The starting design was a 94-residue minibinder against an acyl-CoA thioesterase from Oceanobacillus.

Target sequence: MTHEIEVYVRFSETDALGHVNNVSYLIYFEEARTKFFDEVCGNKELAESFILASVTCDYLSQAFAAQILKIETRVSRVGKKSFTVEHLLKDKETNGIIAKGTAVLVAFDYKIQKTISIPSGVRSRLENRLVSN

Starting design: GLEQLLQQINKALQILDDYPTNHPQSRAQAQALKKASRKAKKAAEAGKVENDIFEGEYPVPALGEGYYYLVTLPVTKEGDAYRLSFRVRLRKRN

Here is the predicted structure of the unmutated complex.
């Protein structure tokens, strides 16, 4: 099942033409990832042990201040220390895709300041959510 | 044109200045993006933007010495419009 959140555009996030600035997508994708980690990890301390190694944003169409948006988050890859999620920003009513984010997350131990292998319990939950081809 | 690009960049900087986050990594990402955006702004004010890539870096001390975020901000001209995209990458010096 795809993880989903709703996003309500703030007026201050739009340009003079009413278009949502693409920098806002970074913020929206972060919110979606945070809520996704809460669900996947089941434990706040485990969720906090993942850091963002990278994120890209592909801008596919325009979003406007009046739209109700949603972000679908899905796992596209699970590695030894990292996993990849894809975020799809969509118009909630039409299901039209507005933007796509790809984020690589890495398991990290703050006490030793090093990357670590994904804990087995989290790995199992990520693998259960892995999008089939 | 360039006026629309400047409006996009100015809005982006405003959003990043107003971004409320307690997360050190998120703050560093925003700061790196602000640095890249300021470079893009200067180039646009000088009328020197067509298809360029701007970069910004910001340290992430919370992860340990040498960690920083690198942002790349491609700006491409498509007809009379400009498109901005971005990539954020965690890096470590040495």
């Amino acid at each position: 099942m795809t993880h989903e959140i709703e996003v309500y555009v703030r007026f201050s996030e739009t340009d003079a033409l009413g278009h949502v600035n693409n920098v806002s997508y970074l913020i929206y994708f972060e919110e979606a990832r945070t809520k996704f980690f809460d669900e996947v990890c089941g434990n706040k301390e485990l969720a906090e042990s993942f850091i963002l190694a990278s994120v890209t944003c592909d801008y596919l169409s325009q979003a406007f201040a009046a739209q109700i948006l949603k972000i679908e988050t899905r796992v596209s890859r699970v590695g030894k220390k990292s996993f990849t999620v894809e975020h799809l920003l969509k118009d909630k009513e039409t299901n039209g895709i507005i933007a796509k984010g790809t984020a690589v997350l890495v398991a990290f131990d703050y006490k030793i300041q090093k990357t670590i292998s994904i804990p087995s319990g989290v790995r199992s939950r990520l693998e259960n959510r892995l999008v089939s081809n | 044109g360039l006026e629309q690009l400047l409006q996009q960049i100015n809005k982006a900087l405003q959003i990043l200045d107003d971004y409320p986050t307690n997360h050190p990594q998120s703050r560093a990402q925003a700061q790196a993006l602000k640095k890249a955006s300021r470079k893009a702004k200067k180039a646009a004010e000088a009328g020197k933007v067509e298809n360029d890539i701007f970069e910004g870096e910001y340290p992430v001390p919370a992860l340990g010495e040498g960690y920083y975020y690198l942002v790349t901000l491609p700006v491409t001209k498509e007809g009379d419009a400009y498109r901005l995209s971005f990539r954020v990458r965690l890096r470590k010096r040495n």

All structures and binding outcomes here were computed, and none was measured. The binder's first helix lay against target Asn21 and Val23, while its Tyr19 and Ser26 hydrogen-bonded to target Glu30. Its third strand paired with a target strand, joining Val88 and Leu90 to the backbone of target Val55 and Ala53. Each trial mutated the incumbent, the best design so far.

The first trial combined Leu63→Glu, Tyr69→His, Leu84→Phe and Leu90→Gln. Leu63 had nestled against target Ile51, Phe108 and Tyr110, and Tyr69 had hydrogen-bonded to the backbone of target Leu52. Predicted affinity fell sharply. Phe84 and Gln90 kept their backbone bonds, but His69 lost the hydrogen bond and Glu63 lost the packing, suggesting that charge suited this hydrophobic patch poorly.

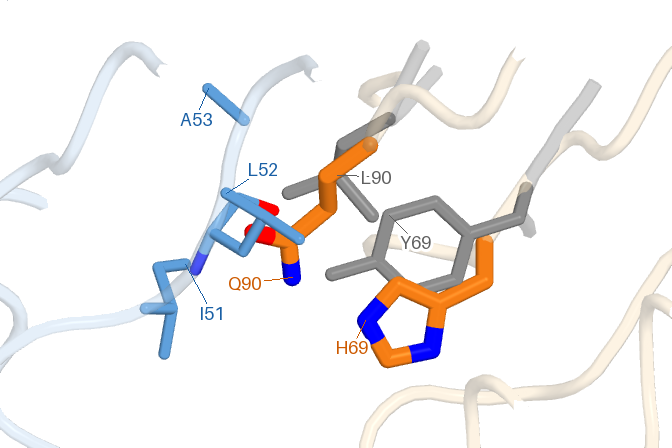
Leu90→Gln and Tyr69→His beside target Ile51, Leu52 and Ala53, with old side chains gray, new ones orange and target residues blue. Throughout, dashed lines are the polar contacts of just the one model drawn; some don't hold up in repeat predictions, and the text doesn't count them.

Next came His23→Lys, Gln29→Phe, Pro74→Arg and Arg87→Lys. His23 and Pro74 had lacked steady contacts, Gln29 had grazed target Leu26 and Leu52, and Arg87 had rested on target Thr56. The result was better predicted binding, making this the incumbent. Lys23 hydrogen-bonded to target Thr34 and Phe29 laid its nonpolar ring against target Leu52. Either could have helped, whereas contacts at positions 74 and 87 were unchanged.

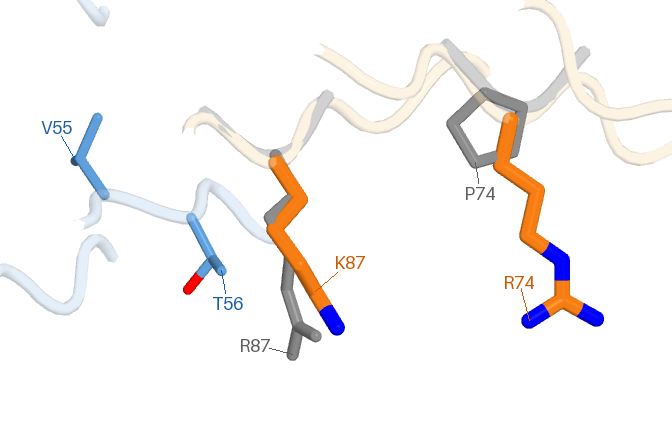
Arg87→Lys and Pro74→Arg, shown with target Val55 and Thr56.

Ala12→Glu, Ala62→Lys, Ser85→Glu and Arg89→Ala followed. Ala12 had touched target Val23, and Ser85 target Tyr59. This variant bound far worse in the model. Glu85 only skimmed Tyr59, while Glu12 stayed against Val23, probably a costly place for a carboxylate.

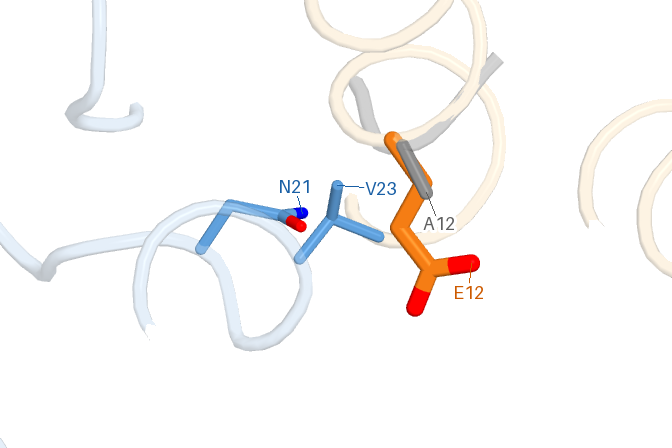
Ala12→Glu beside target Asn21 and Val23.

Lys23→His and Arg83→Lys changed the partner of target Thr34 and a residue grazing target Tyr59. The variant was expected to bind less tightly than the incumbent. Lys83 remained peripheral and His23 lost the hydrogen bond, supporting a role for Lys23.

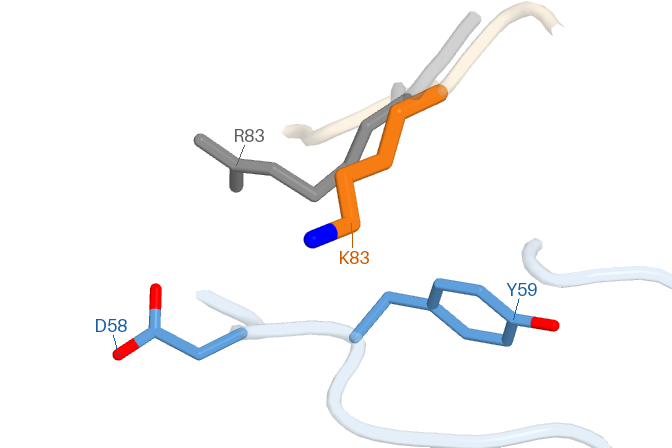
Arg83→Lys beside target Asp58 and Tyr59.

Ile15→Met and Tyr69→His altered the residues meeting target Glu13, Asn21 and Val23, and the target Leu52 backbone, respectively. Introducing them greatly lowered predicted binding. Met15 additionally reached target Ser24, but binder Ala12 left Val23, and His69 was apparently too short to keep the hydrogen bond.

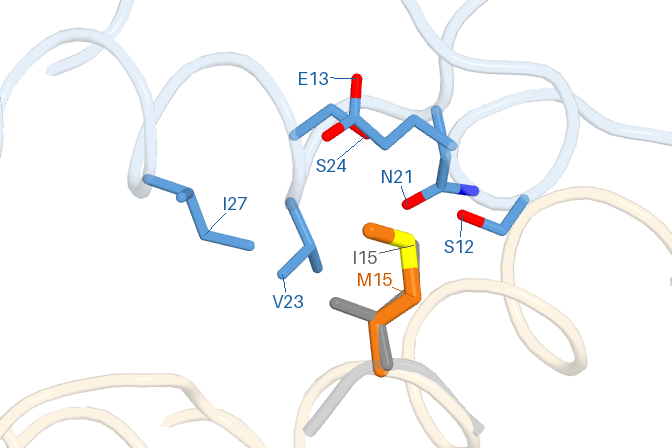
Ile15→Met among target Glu13, Asn21, Val23 and Ser24.

Leu63→Met, at the hydrophobic patch, came with Phe86→Tyr, whose original ring had touched target Val23 and Tyr59. Predicted affinity was about unchanged, and the incumbent stayed. Met63 still covered target Ile51 and Phe108, and Tyr86 met target Val23 and Leu26. Preserving hydrophobic and aromatic character probably made the pair tolerable.

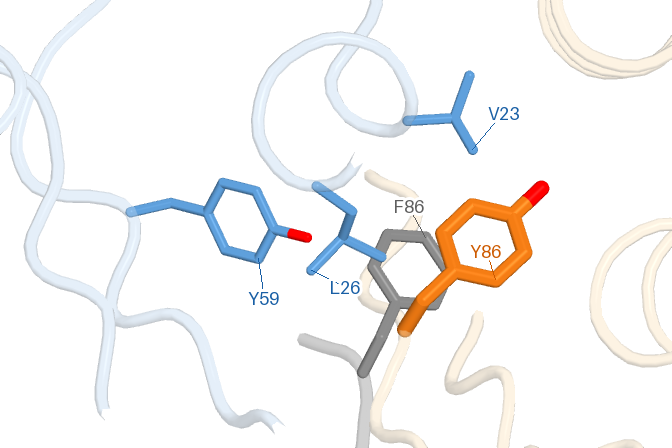
Phe86→Tyr beside target Val23, Leu26 and Tyr59.

The next trial paired Tyr19→Phe with Gln25→Arg, at residues hydrogen-bonded to target Glu30 and Tyr110, respectively. Computed binding declined. Arg25 kept its contacts, but Phe19 lacked the hydroxyl for Glu30, and binder Thr21 and Lys23 also lost hydrogen bonds. That hydroxyl may have helped anchor the loop.

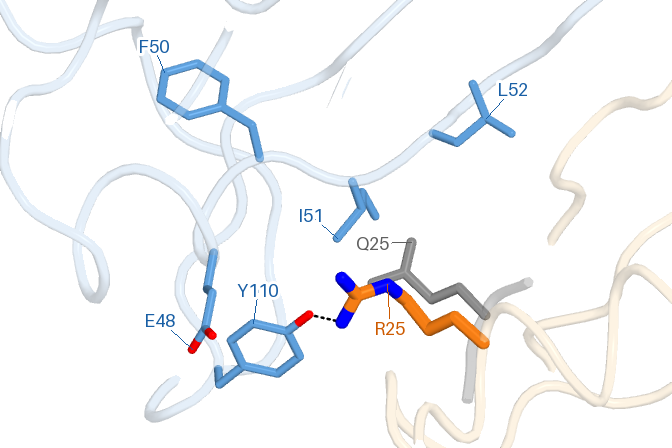
Gln25→Arg beside target Ile51, Leu52 and Tyr110.

Ser85→Trp and Leu90→Ile replaced residues resting on target Tyr59 and on target Ile51 and Ala53. The variant was modelled to bind worse. Trp85 shifted to target Asp58, and Ile90 kept the strand pairing but lost Ile51, perhaps because it branches closer to the backbone.

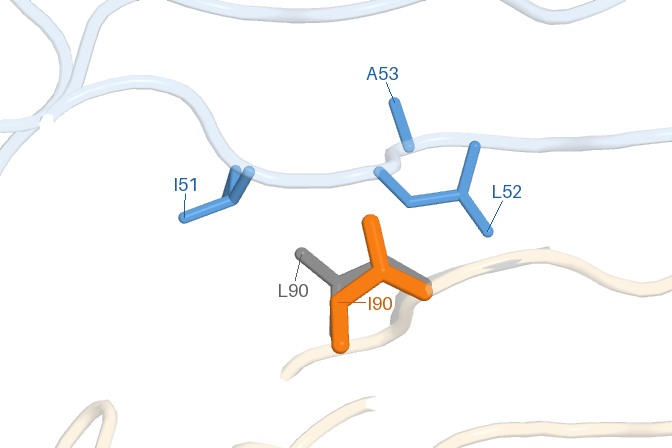
Leu90→Ile beside target Ile51, Leu52 and Ala53.

Lys87→Asp and Val88→Lys changed the residues facing target Thr56 and Val55. The variant was expected to bind much less tightly. Strand pairing survived, but Lys88 brought a charged side chain against target Leu52 and Val55, likely at a cost in shedding water.

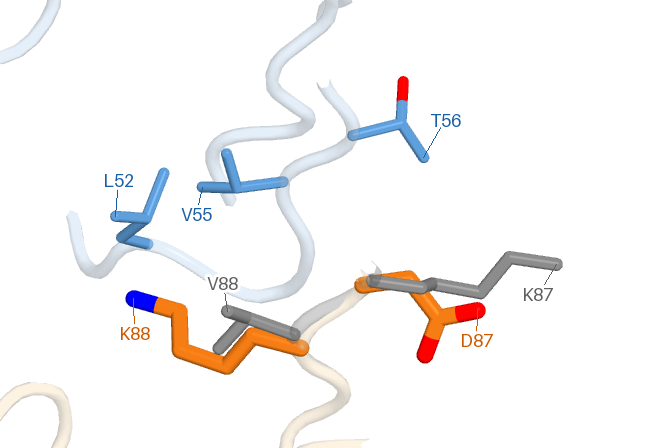
Val88→Lys and Lys87→Asp beside target Leu52, Val55 and Thr56.

Tyr19→His, Tyr69→Arg, Leu84→Lys and Leu90→Met were tried together. The tyrosines had bonded to target Glu30 and Leu52, and Leu90 had touched target Ile51. These mutations lowered predicted binding steeply. All three interactions disappeared, which apparently outweighed a backbone bond from Lys84 to target Asn22.

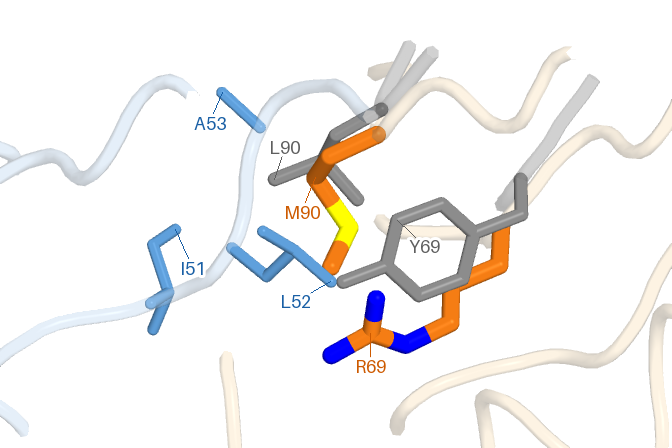
Leu90→Met and Tyr69→Arg beside target Ile51, Leu52 and Ala53.

Asp18→Glu and Pro20→Arg came next. Asp18 had no steady partner, while Pro20 had leaned on target Ile27. Predicted affinity improved, and this became the incumbent. Glu18 only brushed target Ser12 and Arg20 made no lasting contact, so their own contacts did not explain the gain. It may have been indirect, since Phe29 now reached target Leu26 and Val55, and binder Leu33 also met Leu26.

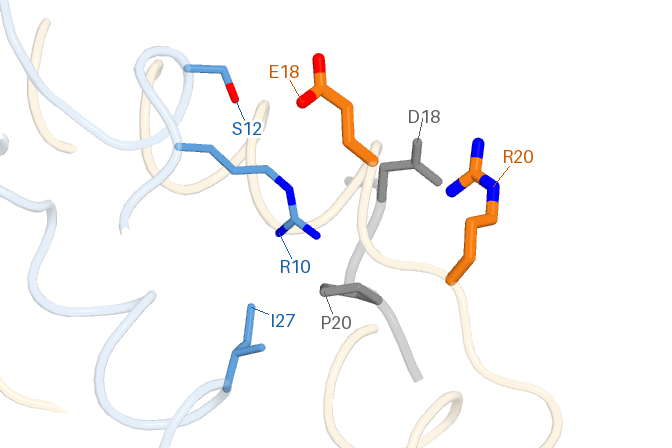
Pro20→Arg and Asp18→Glu with target Arg10, Ser12 and Ile27.

Another trial combined Gln8→Glu, Glu18→Tyr, Lys23→Phe and Val88→Met. By now Lys23 formed a salt bridge with target Glu30 besides bonding to target Thr34. The outcome was a decline in predicted binding. Tyr18 and Phe23 touched target Ile27, and Met88 reached target Leu52 and Ser54, but the extra packing seemingly could not replace the lost polar bonds.

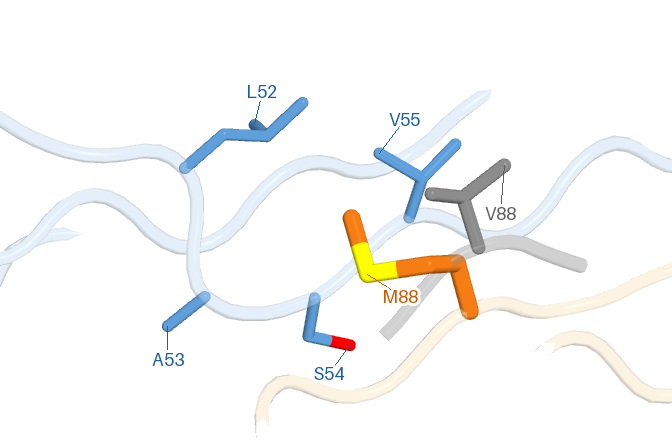
Val88→Met beside target Leu52, Ser54 and Val55.

Ile15→Val, Glu18→Asp, Leu63→Ala and Phe86→Trp followed. Ile15 had reached target Asn21, Leu63 had spanned the hydrophobic patch, and Phe86 had touched target Val23 and Leu26. This variant bound worse in the model. Trp86 added target Asn22, but Val15 lost Asn21 and Ala63 retained only target Phe108, suggesting that the smaller side chains left gaps.

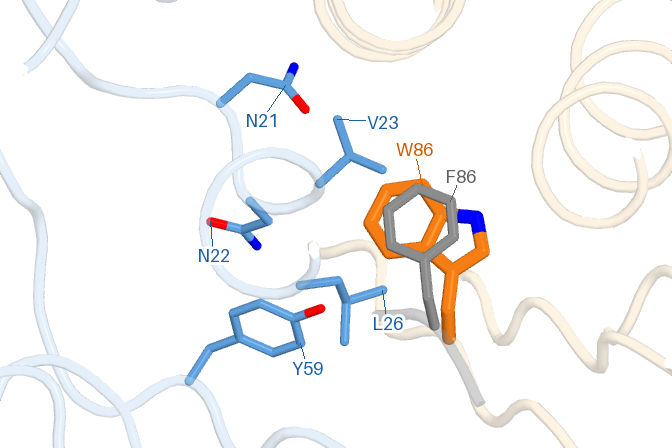
Phe86→Trp beside target Asn22, Val23 and Leu26.

Gly64→Tyr and Leu84→Met changed a loop residue grazing target Gln113 and a strand residue backbone-bonded to target Asn22. The variant was expected to bind far less tightly. Tyr64 settled against Gln113 and Met84 kept the bond, so the contacts offered no explanation. The loop may have needed glycine's flexibility.

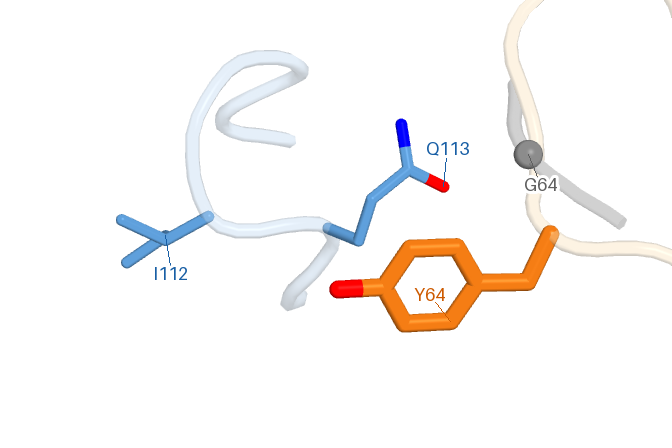
Gly64→Tyr beside target Ile112 and Gln113.

Gln8→Thr, Gly64→Tyr, Tyr67→Leu and Val88→Ser were then combined. Gln8 and Val88 had made backbone bonds to target Asn21 and Val55, while the others had skimmed target Gln113. The mutations sharply lowered predicted binding. The binder could not be placed reliably on the target, leaving the cause unclear.

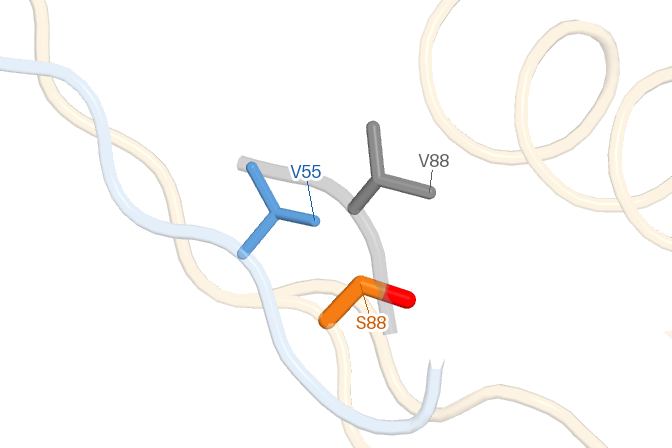
Val88→Ser with target Val55.

Leu16→Phe and Leu84→Gln replaced the partners of target Val23 and Asn22. Predicted affinity was greatly reduced. Phe16 gained target Ile27, but Gln84 lost the backbone bond, and binder Ile15, Phe29 and Leu33 each lost packing. The larger ring may have displaced its neighbors.

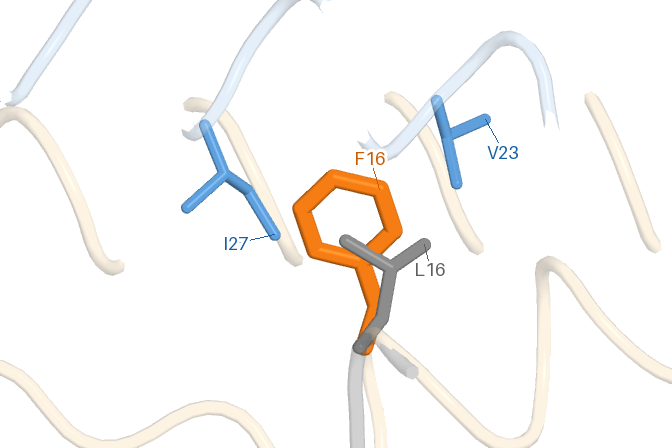
Leu16→Phe beside target Val23 and Ile27.

Next were Glu18→Val, Ala62→Ser, Leu63→Gln and Arg83→His. Of the old residues, only Leu63, on the hydrophobic patch, had made firm contact. A large decline in computed binding resulted. His83 met target Tyr59, but Gln63 lost target Phe108 and Tyr110, and binder Tyr69 lost its hydrogen bond. Polarity at position 63 again seemed a poor match.

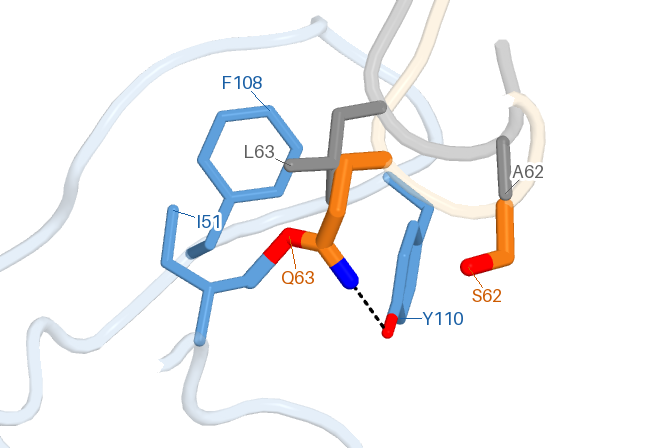
Leu63→Gln and Ala62→Ser beside target Ile51, Phe108 and Tyr110.

Tyr69→Ile and Val88→Leu changed the partners of target Leu52 and Val55. The variant was predicted to bind worse. Ile69 made no steady contact, and Leu88 spread onto target Leu52 and Ser54, possibly crowding out binder Phe29, which lost Leu52 and Val55.

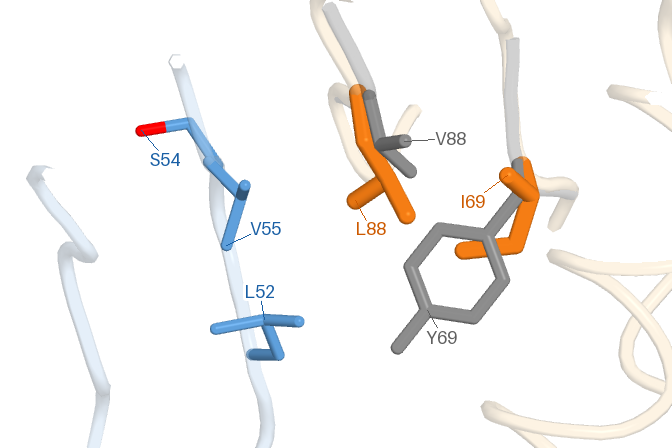
Val88→Leu and Tyr69→Ile beside target Leu52, Ser54 and Val55.

The best design carried His23→Lys, Gln29→Phe, Pro74→Arg, Arg87→Lys, Asp18→Glu and Pro20→Arg. It was predicted to bind better than the start, with a confidently modelled interface.

Final design: GLEQLLQQINKALQILDEYRTNKPQSRAFAQALKKASRKAKKAAEAGKVENDIFEGEYPVPALGEGYYYLVTLRVTKEGDAYRLSFKVRLRKRN

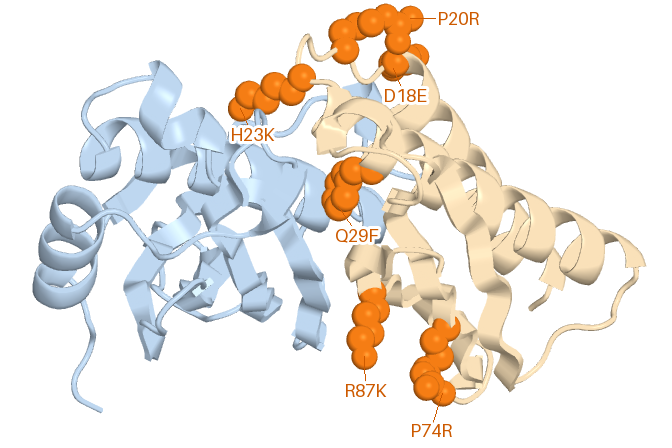
The final complex, with the target pale blue, the binder pale orange and side chains that differ from the start as orange spheres.

Because mutations always came in groups, preferences at single positions remain inferences. The predictions favored a binder strand paired with target Ala53 and Val55, carrying compact valine at 88 and leucine at 90. Around it they favored nonpolar packing: Ala12, Ile15, Leu16 and an aromatic residue at 86 against target Val23, Phe29 against target Leu26, Leu52 and Val55, and leucine or methionine at 63 against target Ile51 and Phe108. The preferred polar anchors were Tyr19 and Lys23 at target Glu30, Lys23 also at target Thr34, and Tyr69 at the target Leu52 backbone.

The predictions disfavored variants that put charge at binder positions 12, 63 or 88, removed either anchoring tyrosine, enlarged Leu16 or Val88, or replaced Gly64 or Leu84. Added contacts alone were no guarantee of better predicted binding.